Student: The target is a Cro/Cl family transcriptional regulator from Marinihelvus fidelis.

Target sequence: MALISAQGDAYVKEITLKEFLEENTQNAAAIALGVGQSAIAQMVSSNRDIRFVMDARGEVINAYELKPLGKQPARASQRAA

Starting antibody Fv, numbered sequentially along each chain: VH: QVQLVQSGAEVKKPGSSVKVSCKASGGIFSILNISWVRQAPGQGLEWMGWINSVFGTTNYAQKFQGRVIITADESSNTAYMELNSLKSEDTAVYYCAKIRVPVSSKKKGGASGALDIWGQGTMVTVSS VL: DIVLTQTPLSLPVSLGDQASISCRSSQSLVDSDGDTQLHWYLQKPGQSPKLLIYKVSNRASGVPDRFSGSGSGTDFTLKISRVEAEDLGVYFCSQSVQFQRPTFGAGTKLELK

Structure prediction before any mutation:
Amino acid sequence: MALISAQGDAYVKEITLKEFLEENTQNAAAIALGVGQSAIAQMVSSNRDIRFVMDARGEVINAYELKPLGKQPARASQRAA
Amino acid sequence: QVQLVQSGAEVKKPGSSVKVSCKASGGIFSILNISWVRQAPGQGLEWMGWINSVFGTTNYAQKFQGRVIITADESSNTAYMELNSLKSEDTAVYYCAKIRVPVSSKKKGGASGALDIWGQGTMVTVSS
Amino acid sequence: DIVLTQTPLSLPVSLGDQASISCRSSQSLVDSDGDTQLHWYLQKPGQSPKLLIYKVSNRASGVPDRFSGSGSGTDFTLKISRVEAEDLGVYFCSQSVQFQRPTFGAGTKLELK
Repeated sequence: MALISAQGDAYVKEITLKEFLEENTQNAAAIALGVGQSAIAQMVSSNRDIRFVMDARGEVINAYELKPLGKQPARASQRAA
Repeated sequence: QVQLVQSGAEVKKPGSSVKVSCKASGGIFSILNISWVRQAPGQGLEWMGWINSVFGTTNYAQKFQGRVIITADESSNTAYMELNSLKSEDTAVYYCAKIRVPVSSKKKGGASGALDIWGQGTMVTVSS
Repeated sequence: DIVLTQTPLSLPVSLGDQASISCRSSQSLVDSDGDTQLHWYLQKPGQSPKLLIYKVSNRASGVPDRFSGSGSGTDFTLKISRVEAEDLGVYFCSQSVQFQRPTFGAGTKLELK
């Protein structure tokens, strides 16, 4: 949960895609992310960590995807000089 | 209250380009879903394209494909529409407009894709 | 693209008249959520368009109740029960079934006789 301020429209809230879909449709998520509705279904089934940032009025004002920090493969063959 | 404020009027020569800005102001708001719509003098509304800044997704109307570039700068909360290879028939008022994803106190139905908030318009005149 | 056909293109009225504007779509405007994505805008002279009605019949904030929208499938109507001077201008219907590719009708000019 993002920091909450008592200054009305100043505070924001962060929720996951799954949390967003408890109260909103997949089409609402599609509009917020700028993707087709089938992509939303795929994001859910793949457990992608999509976060929505919402203002105090409940308007989606930003969204992003969190990806795990991964190790790069150790093999040099994926490198170009 | 969210407002979309556009850059000022421009006079351009044929063959040149124009870049119109659209800044969201009035609090912590996003240019997340911005469409560009133009209106030639005495004519109707013509949708040009749209951007969602989350993944940088754009769609352009077929008529403008290859001539229009729509971008967004989230740090300045500003969207831009650049139209290249200008012709006299590009003389129009250019609007930016925002789709909102409203929320209610109940489980919501489908979102409205309506253009809820409009900028004041930017007159672009193309003449020699 | 989805074509929206508005009739009439010009609607001369006297103040106090009832006005009715039609929008017909080349295909269904029902989206995958079952919502009908047909909207109405008013553009007063010298102003930006303003959202009047969204999803067929929902009045936008601040829109007087003399405006009403109706319709389903491909046929839609905007009605003004008693035209006031502030209602003069051009009315556009628009669809957002595919929100990434909206289209507009040609407009209906509401003007004094």

Tutor: Every structure and binding outcome here is a computed prediction, untested by experiment.

Student: The first trial is VH R100P with VL F99V. The arginine lies against target E59, and the phenylalanine covers target A30 and I31.

Tutor: It underperforms the starting design in silico. The proline makes no lasting contact, the valine only grazes A30, I31 and V35, and the pose moves. Both replacements probably lack the reach of the originals.

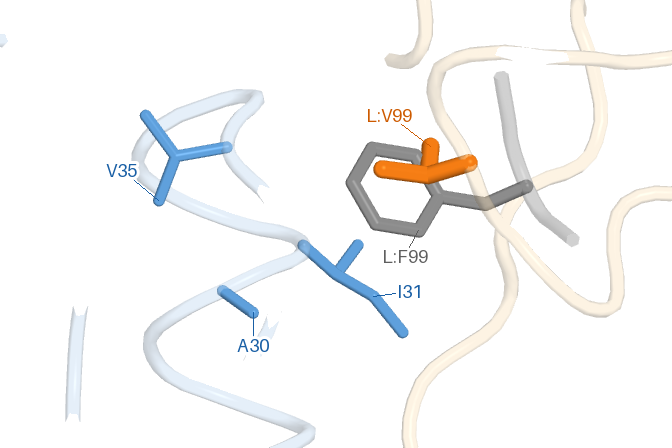
VL F99V near target A30, I31 and V35, with the old side chain gray, the new one orange and target residues blue. Dashes in these pictures mark polar contacts in a single prediction; a bond that most other predictions lack is treated as absent in the text.

Student: What about VH P102L/A111V/G113N? Of these CDR-H3 residues, only A111 has a steady contact, with target A28.

Tutor: This is predicted to bind better and becomes the parent. VH L102 lies along target R57, G58 and E59, VH V111 spans target A28 and I31, and VH N113 also meets I31. The larger side chains plausibly fill unused space, though their individual shares are unknown.

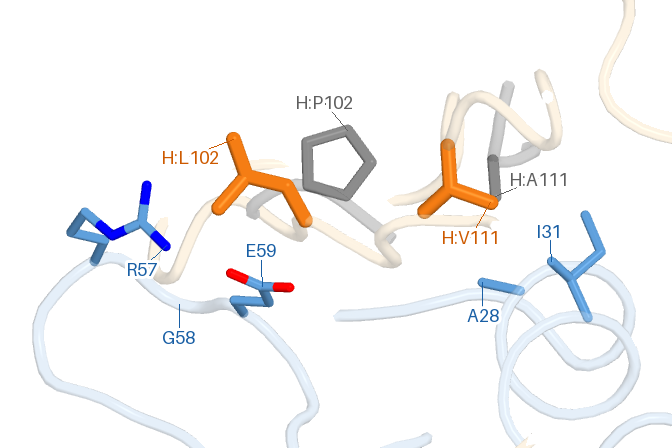
VH A111V and P102L beside target A28, I31, R57, G58 and E59.

Student: Next is VH L32H/N52D with VL D33S. The leucine contacts target V60, N62 and A63, the asparagine hydrogen-bonds to the target's L33 backbone, and the aspartate to target T25 and N27.

Tutor: It scores far below the parent. No reliable pose emerges, so there are no new contacts to read. One possible cost is that aspartate, unlike asparagine, cannot donate a hydrogen bond to a backbone carbonyl.

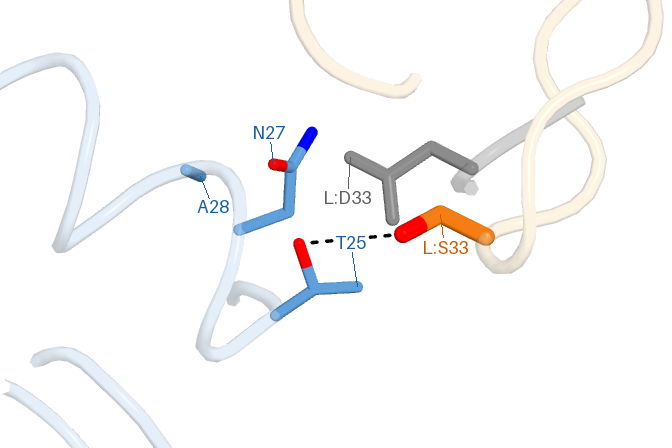
VL D33S with target T25, N27 and A28.

Student: And VH N52T/V111S? N52 bonds to the target's L33 backbone and touches G34, while V111 sits on target A28 and I31.

Tutor: The pair is predicted to impair binding. Threonine keeps those contacts, but serine hardly reaches A28 or I31, and VH L102 slips off target R57 and G58. I suspect the small polar serine suits that nonpolar patch poorly.

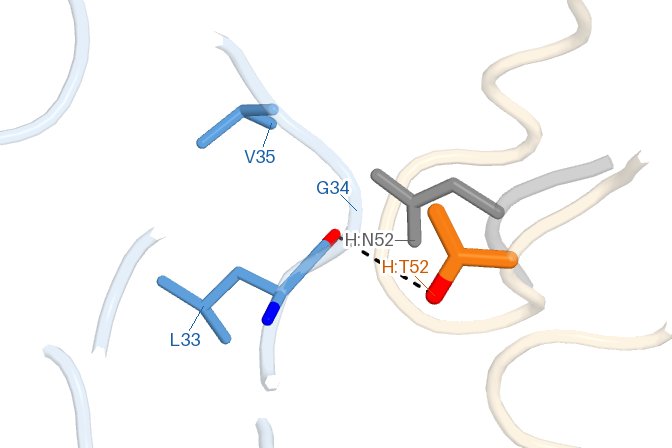
VH N52T next to target L33, G34 and V35.

Student: Now VH L32P with VL Q100P. The leucine rests on target V60, N62 and A63, and the glutamine bonds to the target's G34 backbone.

Tutor: Predicted binding is much worse. Neither proline holds a contact, the pose changes, and VH R100 loses its salt bridge to target E59. Proline restricts the backbone and lacks an amide hydrogen, so either loop may be distorted.

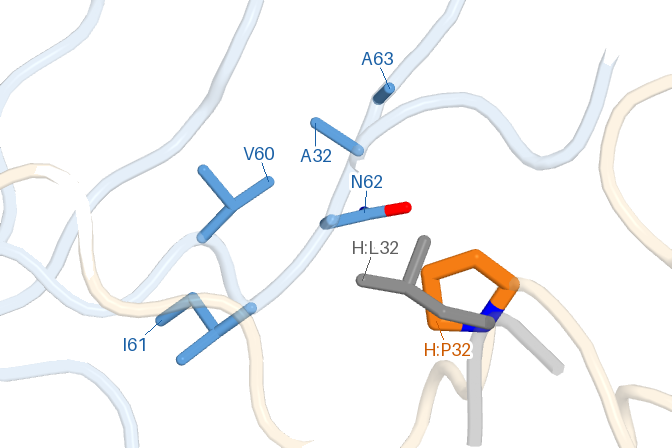
VH L32P with target A32 and V60 through A63.

Student: How does VH L102D with VL Q100I fare? The leucine runs along target R57 to E59, and the glutamine has that bond to target G34.

Tutor: It scores about level with the parent, which stays. The aspartate only brushes its neighbors and the isoleucine loses the bond, while VH K98 gains a salt bridge to target E59, perhaps compensating. The glutamine's bond looks dispensable, which casts more suspicion on VH L32P in the previous trial.

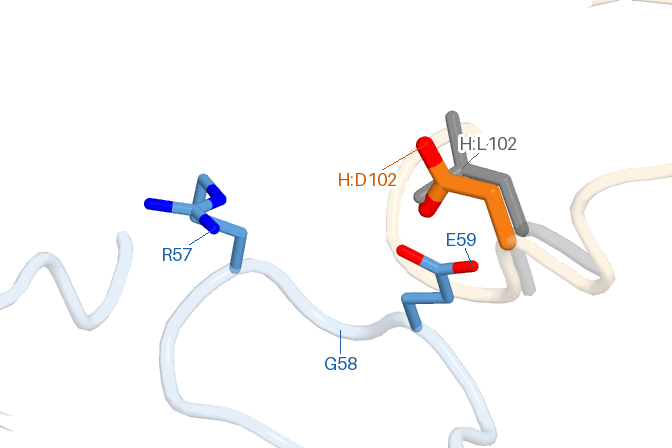
VH L102D beside target R57, G58 and E59.

Student: Then VH F55R/S105T. F55, in CDR-H2, lies against target L33, V35 and M43, and S105 skims target E23.

Tutor: This underperforms the parent in silico by a wide margin. The binder repositions, with arginine keeping only L33 and threonine still peripheral. A charge placed against a hydrophobic patch is the likelier cause.

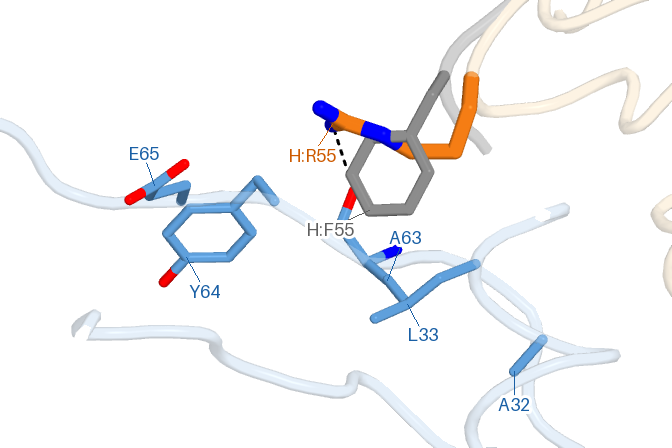
VH F55R near target A32, L33, A63, Y64 and E65, with the old binder laid onto the new pose.

Student: What of VH F55Q/V111G with VL D33N? These residues contact, respectively, that hydrophobic patch, target A28 and I31, and target T25 and N27.

Tutor: The variant falls far below the parent in score and has no dependable pose. Glutamine is polar and glycine has no side chain, so lost hydrophobic contact could explain it, but the VL edit may contribute too.

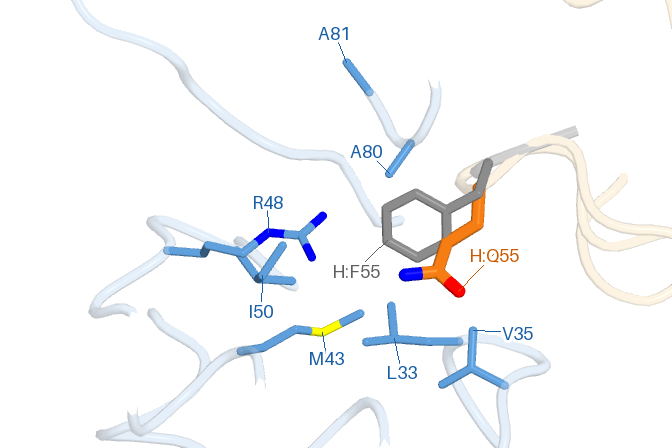
VH F55Q laid onto the parent's pose, with target L33, V35, M43, R48, I50, A80 and A81.

Student: Next comes VH F29S/V101I/V111A. F29 touches target I61, and V111 target A28 and I31. V101 contacts target A32 and V60, pairing backbones with V60.

Tutor: Predicted binding is essentially unchanged, so the parent stays. The serine leaves I61 and the alanine keeps only A28, but the isoleucine preserves the backbone pairing and reaches I31. That gain may offset the losses.

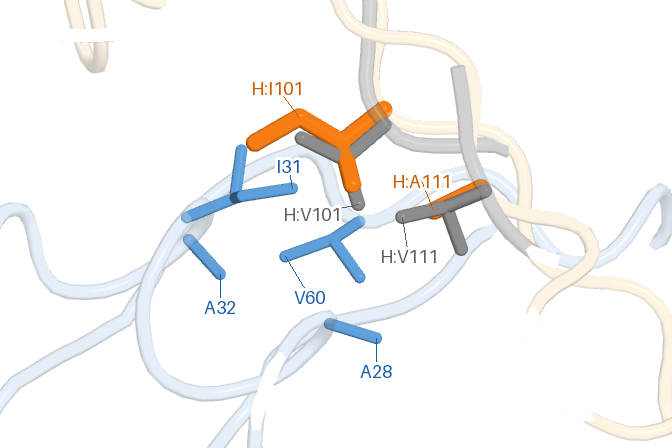
VH V101I and V111A among target A28, I31, A32 and V60.

Student: And VH L102D/A114P? The leucine lines target R57 to E59, while A114 has no regular target contact.

Tutor: This outperforms the parent in silico, and both edits carry forward. The aspartate makes only faint contact and the proline none that lasts. However, VH T57 bonds to the target's G34 backbone, VH V101 reaches target I31, and VH K98 replaces VH R100 in bridging to target E59. Since L102D brought no net gain in its earlier pairing, the proline may be helping by shaping CDR-H3.

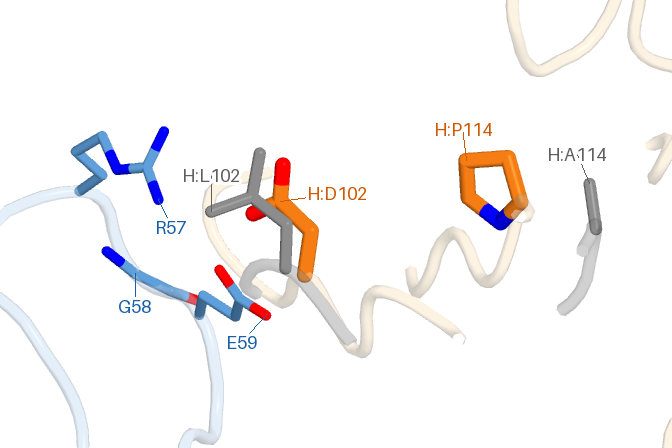
VH L102D and A114P, with target R57, G58 and E59.

Student: Now VH K108Y/N113G. The lysine bonds to the target's L21 backbone and touches E23 and N24, and the asparagine meets target I31.

Tutor: It is predicted to bind far worse, with no trustworthy pose. Tyrosine cannot reproduce lysine's flexible, charged reach, and glycine may loosen the loop. The starting design tolerated that glycine, so I lean toward the tyrosine as the larger cost.

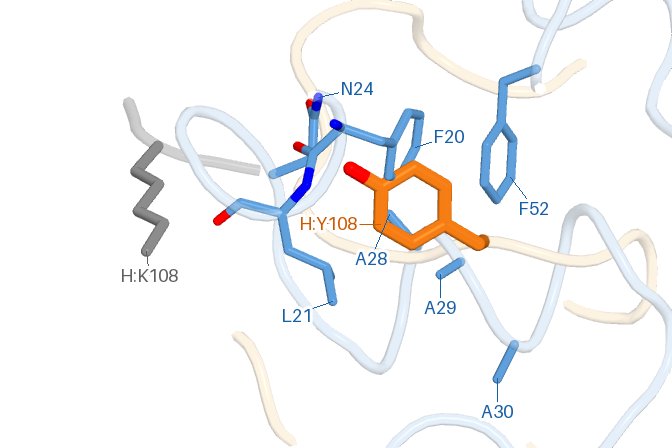
VH K108Y laid onto the parent's pose, with target F20, L21, N24, A28, A29, A30 and F52.

Student: What about VH T57I/V101Y? T57 bonds to the target's G34 backbone. V101 sits among target I31, A32 and V60, backbone-paired with V60.

Tutor: These edits are predicted to impair binding severely, and the complex cannot be placed with confidence. Isoleucine lacks threonine's hydroxyl, while tyrosine may be too bulky for a site that accepted valine and isoleucine.

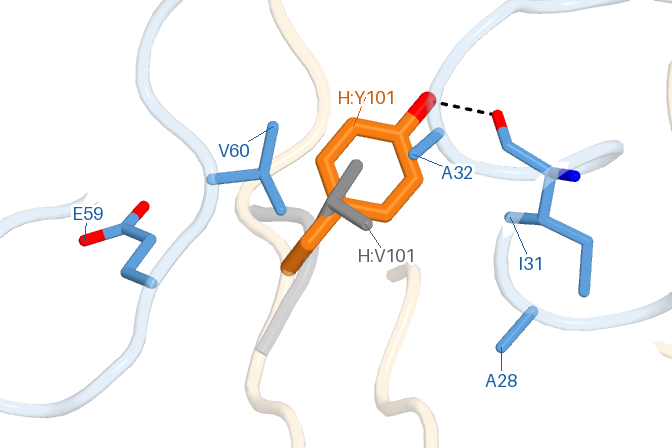
VH V101Y with target A28, I31, A32, E59 and V60.

Student: Then VH D102L with VL Q98N. The aspartate grazes target R57 to E59, and the glutamine has no stable contact.

Tutor: The result scores above the parent and replaces it. Leucine again lies along that loop, VH V103 gains contact with target G58, and VH K108 pairs backbones with target E23. The new asparagine stays off the target. Closer CDR-H3 seating may explain the gain, though leucine's share is uncertain. VH T57 loses its bond, which makes V101Y the stronger suspect in the previous trial.

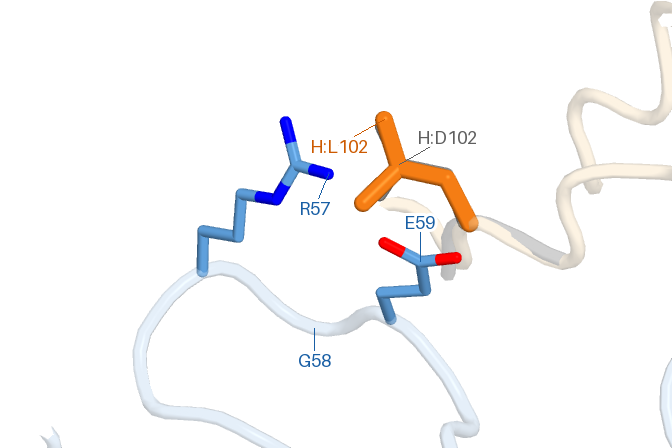
VH D102L alongside target R57, G58 and E59.

Student: How about VH K98V/V103G/K108T? K98 forms the salt bridge to target E59. V103 contacts target F20 and N24 and pairs backbones with G58. K108 bonds to the target backbone at L21, E23 and N24.

Tutor: In silico it greatly underperforms the parent. The valine and threonine lose their contacts, the glycine scarcely meets N24, and VH S30 loses its backbone pairing with target I61. Several likely anchors vanish together, so none can be singled out.

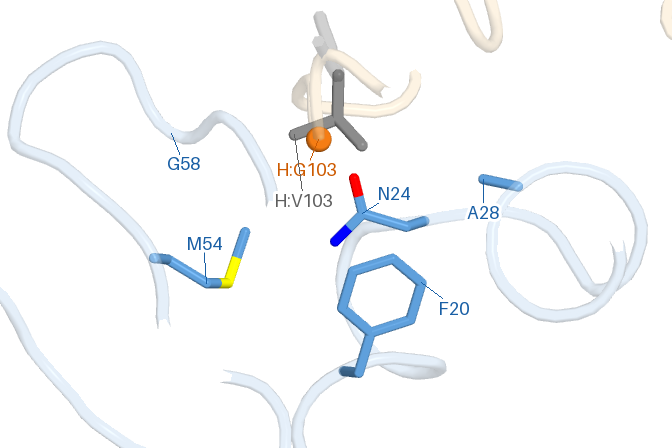
VH V103G near target F20, N24, A28, M54 and G58.

Student: And VH N33Y/V103N/V111I? N33 bonds to the target's I31 backbone, V103 contacts target F20, N24 and G58, and V111 touches target A28.

Tutor: This one is predicted to bind worse. Tyrosine keeps the bond and adds contact with I31, while isoleucine still meets only A28. Asparagine retains N24 and the G58 backbone pairing but loses F20, and VH W50 leaves target G34. Losing the nonpolar contact with F20 is one plausible cause.

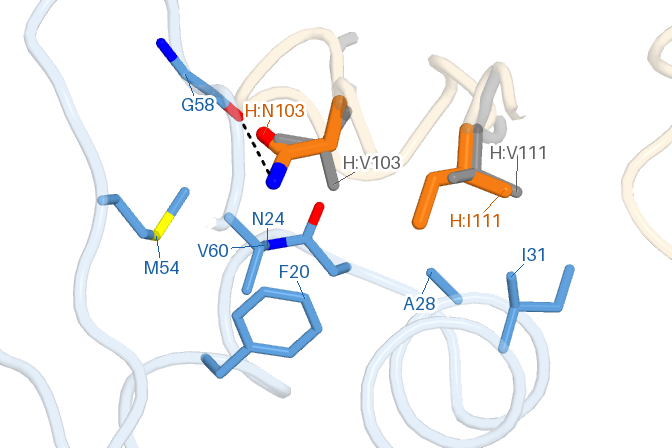
VH V103N and V111I among target F20, N24, A28, I31, M54, G58 and V60.

Student: Which design is best overall?

Tutor: The one carrying VH P102L/A111V/G113N/A114P and VL Q98N. It is predicted to bind far better than the start, with a confidently modelled interface.

Its sequence: VH: QVQLVQSGAEVKKPGSSVKVSCKASGGIFSILNISWVRQAPGQGLEWMGWINSVFGTTNYAQKFQGRVIITADESSNTAYMELNSLKSEDTAVYYCAKIRVLVSSKKKGGVSNPLDIWGQGTMVTVSS VL: DIVLTQTPLSLPVSLGDQASISCRSSQSLVDSDGDTQLHWYLQKPGQSPKLLIYKVSNRASGVPDRFSGSGSGTDFTLKISRVEAEDLGVYFCSQSVNFQRPTFGAGTKLELK

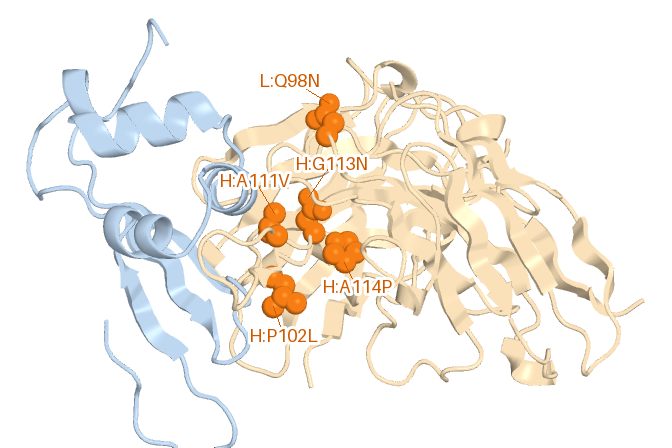
The whole final complex, with the target pale blue, the binder pale orange and side chains that differ from the start as orange spheres.

Student: So what does this target want from a binder?

Tutor: The predictions favor nonpolar cover for the target surface from A28 to V35, together with backbone pairing along its G58 to I61 stretch. Edits always came in groups, so each preference is an inference.

For the cover, they favor aromatic rings at VH 55, against target V35 and M43, and VL 99, against target A30 and I31. Compact aliphatic residues suit VH 101, 103 and 111, and leucine suits VH 32. VH 102 is more forgiving, taking leucine or aspartate.

In the best model, VH S30, V101 and V103 pair backbones with target I61, V60 and G58. VH K98 bridges to target E59, VH K108 holds the target backbone around L21 to N24, and VL D33 bonds to target T25 and N27. Asparagines at VH 33 and 52 bond to the target's I31 and A32 backbone, while proline at VH 114 may help indirectly.

The predictions argue against charged or polar residues at VH 55, proline at VH 32, a bulky ring at VH 101, glycine or polar residues at VH 103 and 111, and giving up the lysines at VH 98 and 108.